# Interface edits in a minibinder against a bacterial YdhG-like protein

The starting design was an 82-residue minibinder that laid its first two helices against a bacterial YdhG-like domain-containing protein.

Target: MKTEIIDYNNSQNSTDKAVCDRIASIIDDHLIDAESKIWHAHPVWLLNGNPIVGYSKQKAGIRLMFWSGADFDEEGLNVIGKKFRDASIFYCSLSEINTEDIMRWLKKSREIQWDYKNIVKRKGRLEKLDASGFTE

Starting design: SDEALEELEDLIYDAWQSPLADGYKEEAEEIFAIFIDIYKEVTTDKKKIKKFLKLMKEMKEKGLSPDEIKEKLEKFKKKLKQ

Predicted complex (target, then binder):
Amino acid sequence: MKTEIIDYNNSQNSTDKAVCDRIASIIDDHLIDAESKIWHAHPVWLLNGNPIVGYSKQKAGIRLMFWSGADFDEEGLNVIGKKFRDASIFYCSLSEINTEDIMRWLKKSREIQWDYKNIVKRKGRLEKLDASGFTE
Amino acid sequence: SDEALEELEDLIYDAWQSPLADGYKEEAEEIFAIFIDIYKEVTTDKKKIKKFLKLMKEMKEKGLSPDEIKEKLEKFKKKLKQ
């Protein structure tokens, strides 16, 4: 786990820290080839520069968000983005985390990606990537 | 050259507030849409690209509020039409 993500997690209260640490550990174990960093003040994991998954503390709890999660066909990701293809779930405690769900979502996130990396170059259009990493 | 355009694209992308950010709302989406509208207007004109780059660097340096950013962008956008 990258130091700046550890520092983010350690800045949380004890309950939220436990949630963040568990989420970050699962992501690190299942996206071993991802770059991780603090982006816009919250942890983010990227594949080839494209944002895949991240989390942040919000009023409702720790929000786990997949940038392309609206297409995963996963009812557990029940907070759907309005303008983009993101989908999220909130956790208020460690006991709410279903590890198998997060593992399955991480698998889907490799194969189902929208091209956020190039959204400006494409003049605000969000385009879907194929399995080869090219736009469809 | 494409260097100025790529720098502009990077600055707009970095200014795009993540939908994961706390307090991310319709205001952040409105500001991003204005960035994109201006980007579309300037992409083929190197002088306009450099003017927009200068504005973005000034706004980033001053640490403006969302409302202040929106006002400056709207003024710049109107200036491009005339």

On binder helix 1, Y13 met target W39 and I119, W16 lay against F84, Y116 and I119, and L20 nestled among H42, R63, M65 and W67. On helix 2, F32, I36, Y39 and K40 covered the target's I119–G124 segment. All structures and outcomes here are model predictions, untested by experiment.

## 1. E9Y and A21L

With E9Y and A21L, computed binding went down sharply from the starting design. Y9 kept the glutamate's contact with target V120 but lost K121, and L21 found no stable partner. The binder shifted, drawing its Y13 and W16 off target I119. Losing that hydrophobic contact may have mattered, but neither edit could be blamed individually.

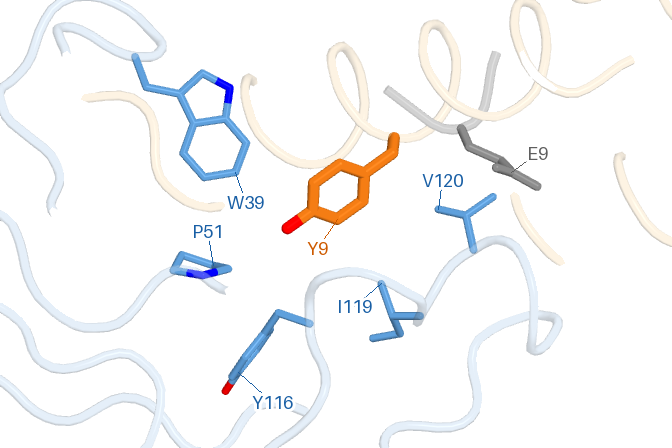
E9Y with the old binder laid onto the new pose, showing the old side chain in gray, the new in orange, and target W39, P51, Y116, I119 and V120 in blue. Throughout, dashed lines are the polar contacts of just the one model drawn; the text counts only contacts that most of the models share.

## 2. D22N

D22N ranked lower than the starting design. The aspartate had rested against target Q58, whereas the asparagine only grazed Q58 and H42. The edit removed a charge at nearly constant size, so this pose may have preferred an acidic group there.

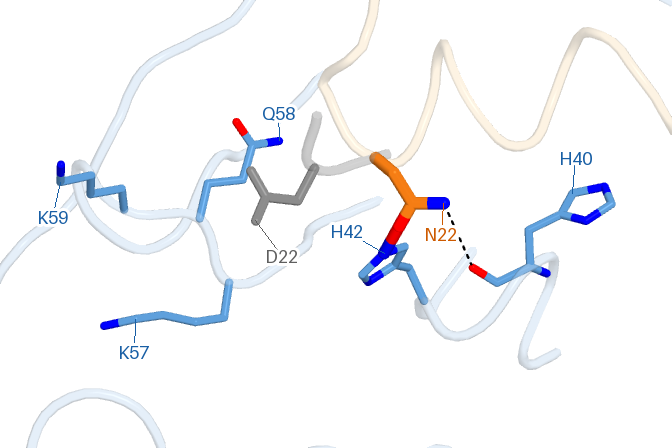
D22N near target H40, H42 and Q58.

## 3. Y13W

Y13W gave a poorer predicted binder. The larger ring kept target W39 and I119 and also reached P51, Y116 and K117. However, binder W16 lost target I119, and binder L20 lost R63, suggesting that the extra bulk came at the expense of other packing.

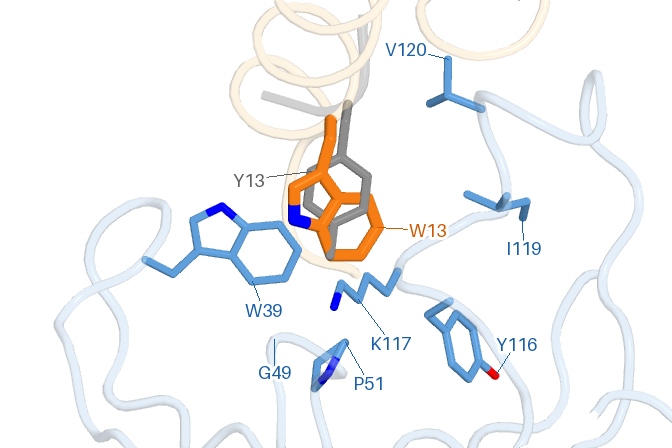
Y13W among target W39, P51, Y116, K117 and I119.

## 4. I36V and Y39R

I36V with Y39R scored far below the running best. Both original residues had lain against target V120 and K123, and the variant could not be placed reliably. A shorter hydrophobic side chain or a positive charge near K123 could each have contributed.

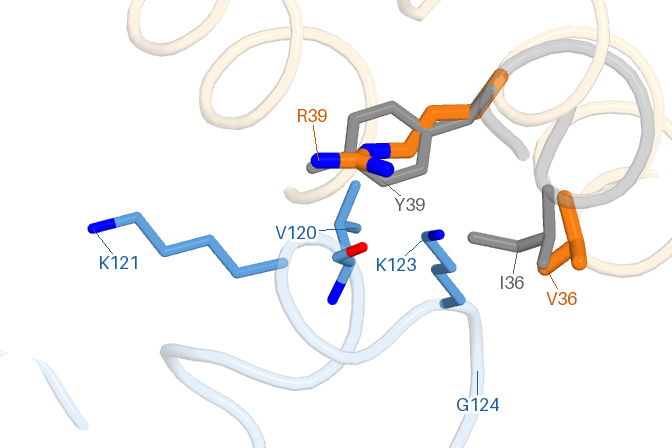
I36V and Y39R beside target V120, K121, K123 and G124.

## 5. L20Y and I36V

Predicted affinity was much lower with L20Y and I36V. L20 had fitted among several target side chains and made backbone hydrogen bonds to S56 and Q58. Y20 kept only M65 and added a hydrogen bond to D86, perhaps because its ring did not fit the leucine's site. V36 also lost target V120, so the cost may have been shared.

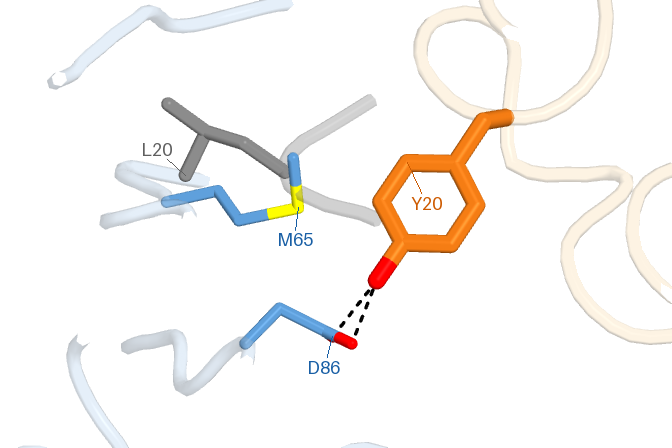
L20Y near target M65 and D86, with the old binder laid onto the new pose.

## 6. I12V

I12V lowered computed binding. Both side chains touched target V120, so the contacts did not explain the drop. Valine, one carbon smaller, may have covered it less fully.

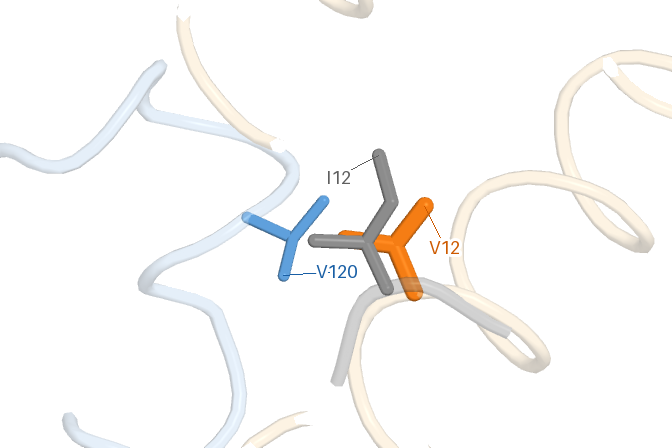
I12V beside target V120.

## 7. L20M and D22N

The pair L20M and D22N ranked lower than the running best. In a shifted pose, the flexible methionine left the leucine's site for target F84 and made a backbone hydrogen bond to R63, while N22 bonded to target H42. These gains apparently did not repay the lost packing and the backbone bonds given up by binder W16 and P19.

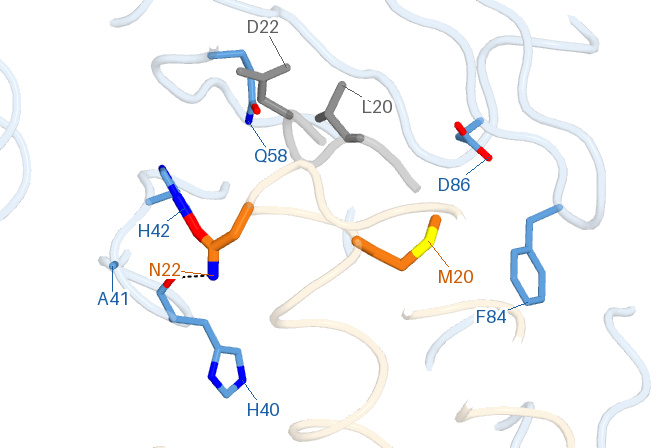
L20M and D22N near target H42, Q58 and F84, with the old binder laid onto the new pose.

## 8. P19Y and F32I

P19Y and F32I together made a poorer predicted binder. The pose moved, and Y19 kept none of the proline's contacts with target R63, M65 and D86. I32 still reached target F84 but, unlike the broader phenylalanine, did not bridge to I119 and V120. Either loss could have been responsible.

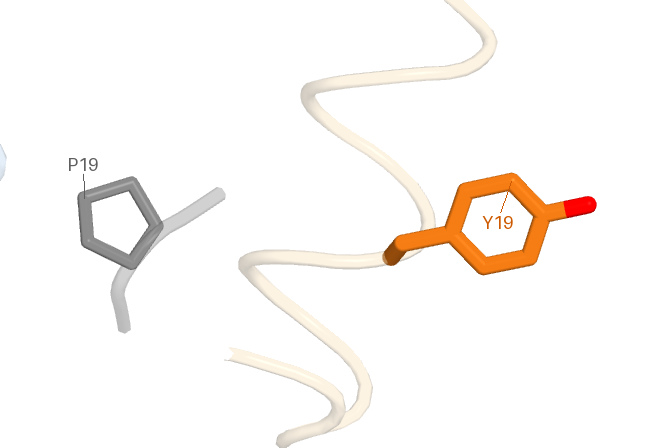
P19Y with the old binder laid onto the new pose and no target residue close enough to draw.

## 9. S18G

S18G scored above the starting design and became the running best. The serine had touched target H40 and hydrogen-bonded to H42, while glycine made no lasting contact. Binder Q17, P19 and E29 gained target H40, W67 and F84, respectively, although L20 lost its backbone bonds to S56 and Q58. Removing the side chain may have let this end of helix 1 settle more favorably.

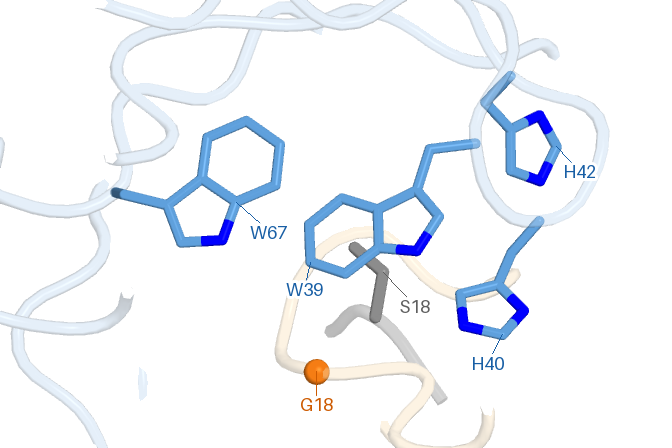
S18G near target W39, H40, H42 and W67.

## 10. I12V and W16S

Adding I12V and W16S to the S18G design lowered predicted affinity. V12 still met target V120, but the small, polar S16 lost the tryptophan's contacts with F84, Y116 and I119, and the binder shifted. Uncovering that hydrophobic patch probably hurt, though I12V had already been unfavorable alone.

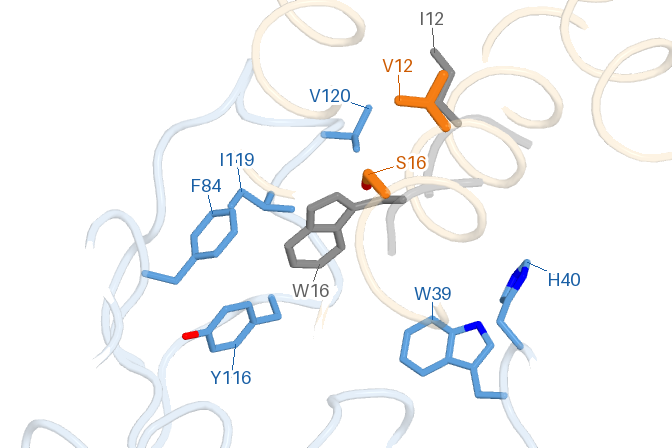
W16S and I12V near target F84, Y116, I119 and V120.

## 11. D22N

On the S18G background, D22N sent computed binding far down. The aspartate had only brushed target Q58, whereas the asparagine bonded to the H40 backbone and leaned on H42. The binder moved, losing its W16 and Q17 interactions with target H40 and its Y13 contact with I119. That rearrangement seemed to outweigh the local gain.

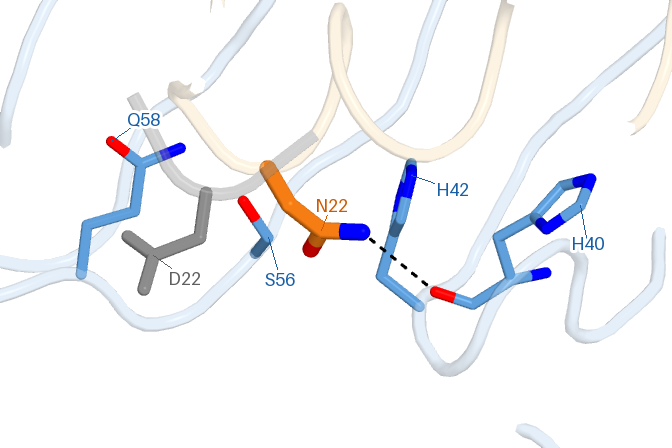
D22N among target H40, H42, S56 and Q58.

## 12. I36L and Y39E

I36L with Y39E ranked far lower than the running best. No dependable pose emerged to show what became of the old contacts with target V120, K123 and G124. Together with trial 4, this suggested that shape mattered more here than adding either charge, although the two positions were not separated.

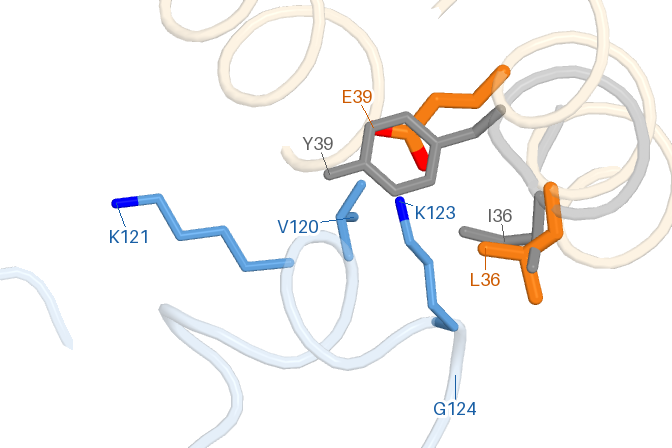
I36L and Y39E beside target V120, K121, K123 and G124.

## 13. A21L and K25M

A21L and K25M produced a better predicted binder, and both were carried forward. The alanine had scarcely reached the target, but in a shifted pose L21 settled against W39, H40, V44 and W67, with backbone hydrogen bonds to S56 and R63. Position 25, previously free, only skimmed target R63 and D86. Binder D14 and Q17 gained hydrogen bonds to target W39 and W67, respectively.

Placing leucine in a largely aromatic site was the likeliest benefit. Yet A21L had found no such site in trial 1, so G18 or M25 may have helped.

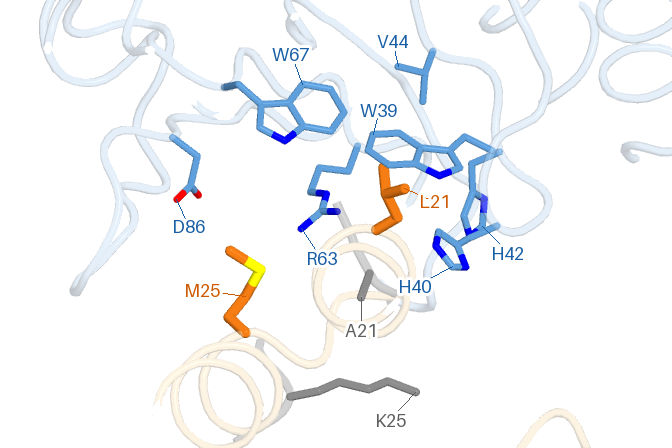
A21L and K25M among target W39, H40, V44, R63, W67 and D86.

## 14. D14N

D14N scored below the new running best. The asparagine preserved the hydrogen bonds to target W39 and H40 and added packing against W39, so no lost contact accounted for the result. The charged aspartate may have been the stronger hydrogen-bond acceptor.

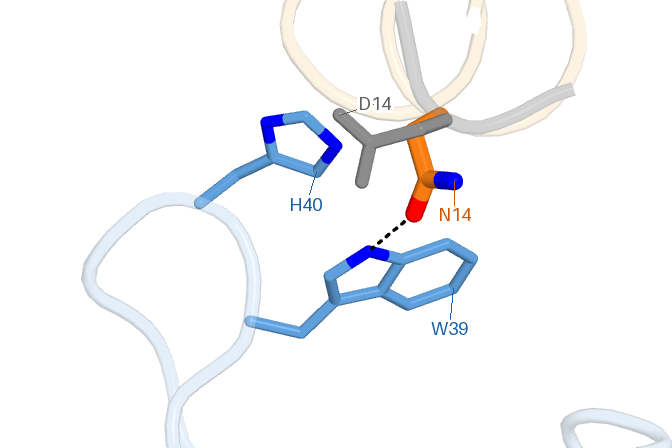
D14N beside target W39 and H40.

## 15. D14S and E29M

D14S and E29M gave a far poorer predicted binder, whose placement was uncertain. D14 had hydrogen-bonded to target W39, and E29 to the K83 backbone. Serine has less reach and methionine lacks the carboxylate, so the pair plausibly weakened a polar anchor on each helix.

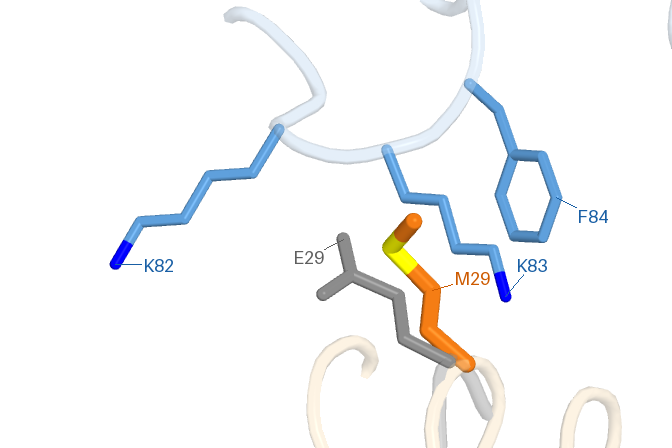
E29M near target K82, K83 and F84, with the variant laid onto the earlier design's pose.

## 16. G18S and D22N

G18S with D22N left computed binding about level, and neither was kept. The restored serine sat more firmly against target H40 than glycine had, N22 preserved the aspartate's hydrogen bond to H42, and binder W16 regained target I119. This pose may have tolerated both edits, or their effects may have cancelled.

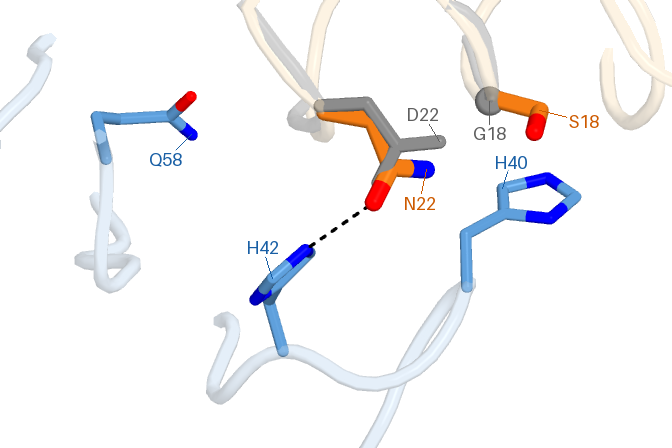
D22N and G18S near target H40, H42 and Q58.

## 17. L21R and Y39I

Predicted affinity was far lower with L21R and Y39I, and no trustworthy pose was found. Arginine brought a charge where leucine had met target W39, V44 and W67, while isoleucine removed the ring lying on V120 and K123. Either change could have undone a hydrophobic anchor.

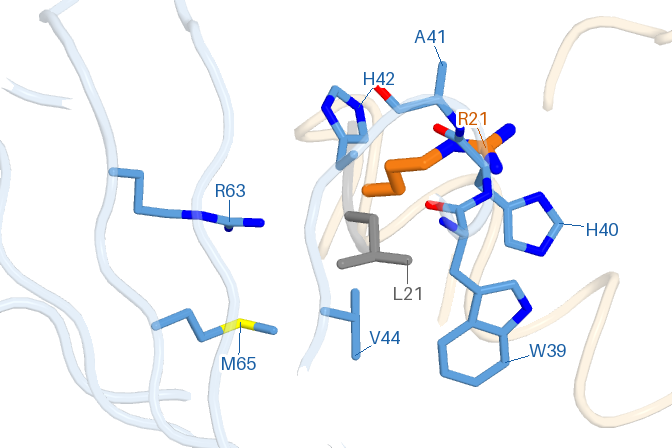
L21R near target W39, H40, V44 and R63, with the variant laid onto the earlier design's pose.

## 18. E9I and K40W

E9I with K40W scored far below the running best. I9 kept the glutamate's contacts with target V120 and K121. W40 kept target K123, added K121 and bonded to the V120 backbone, while binder Y39 lost K123. The contacts did not explain so large a drop, though removing an acid near K121 may have contributed, as in trial 1.

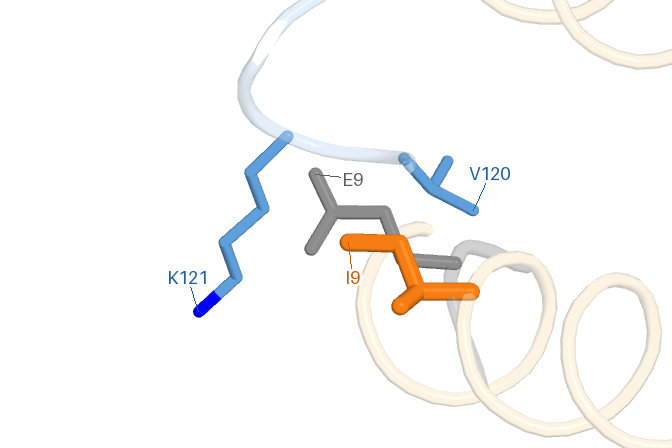
E9I beside target V120 and K121.

## 19. P19L and D22N

With P19L and D22N, computed binding went up, and both edits were kept. Neither proline nor leucine at position 19 engaged the target steadily, and N22 traded the hydrogen bond to target H42 for glancing contacts. Binder W16 regained target I119, while L21 lost its backbone bonds to S56 and R63. These contacts left the gain unexplained, but replacing proline may have eased the helix backbone.

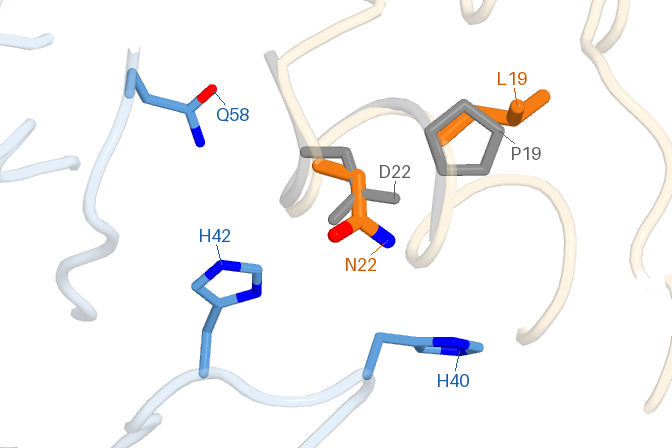
D22N and P19L near target H40, H42 and Q58.

## The final design and what the predictions favor

The best design overall came from trial 19. It carried S18G, P19L, A21L, D22N and K25M, ranked far higher than the start, and had a confidently modelled interface.

Final design: SDEALEELEDLIYDAWQGLLLNGYMEEAEEIFAIFIDIYKEVTTDKKKIKKFLKLMKEMKEKGLSPDEIKEKLEKFKKKLKQ

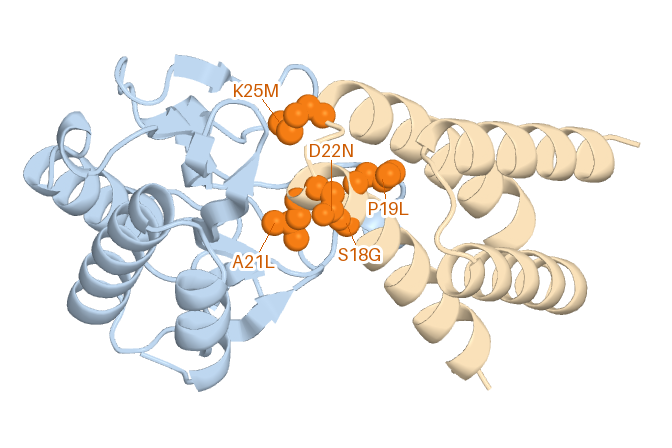
The whole final complex, with the target in pale blue, the binder in pale orange, and side chains that differ from the start as orange spheres.

The predictions favor hydrophobic cover on two target patches. At the first, binder L21 sits against target W39, H40, V44 and W67, with L20 nearby on M65. At the second, aromatic binder W16 and F32 cover target F84 and I119, while I12, I36 and Y39 gather around V120. Binder Y13 links the patches through target W39 and Y116. Acidic side chains appear to suit the edges: binder D14 bonding to target W39 and H40, E29 to the K82 and K83 backbone, and E9 lying beside K121.

Glycine at binder position 18 and, jointly, leucine at 19 and asparagine at 22 were favored without firm contacts of their own. Such choices depend on context, since D22N alone was unfavorable in earlier backgrounds.

Single edits argue against shrinking binder I12, enlarging Y13 or neutralizing D14. Paired edits argue less directly against removing the rings at 16, 32 and 39, replacing L20 or I36, or placing a charge at 21 or 39. New contacts were often a poor trade when they displaced established ones.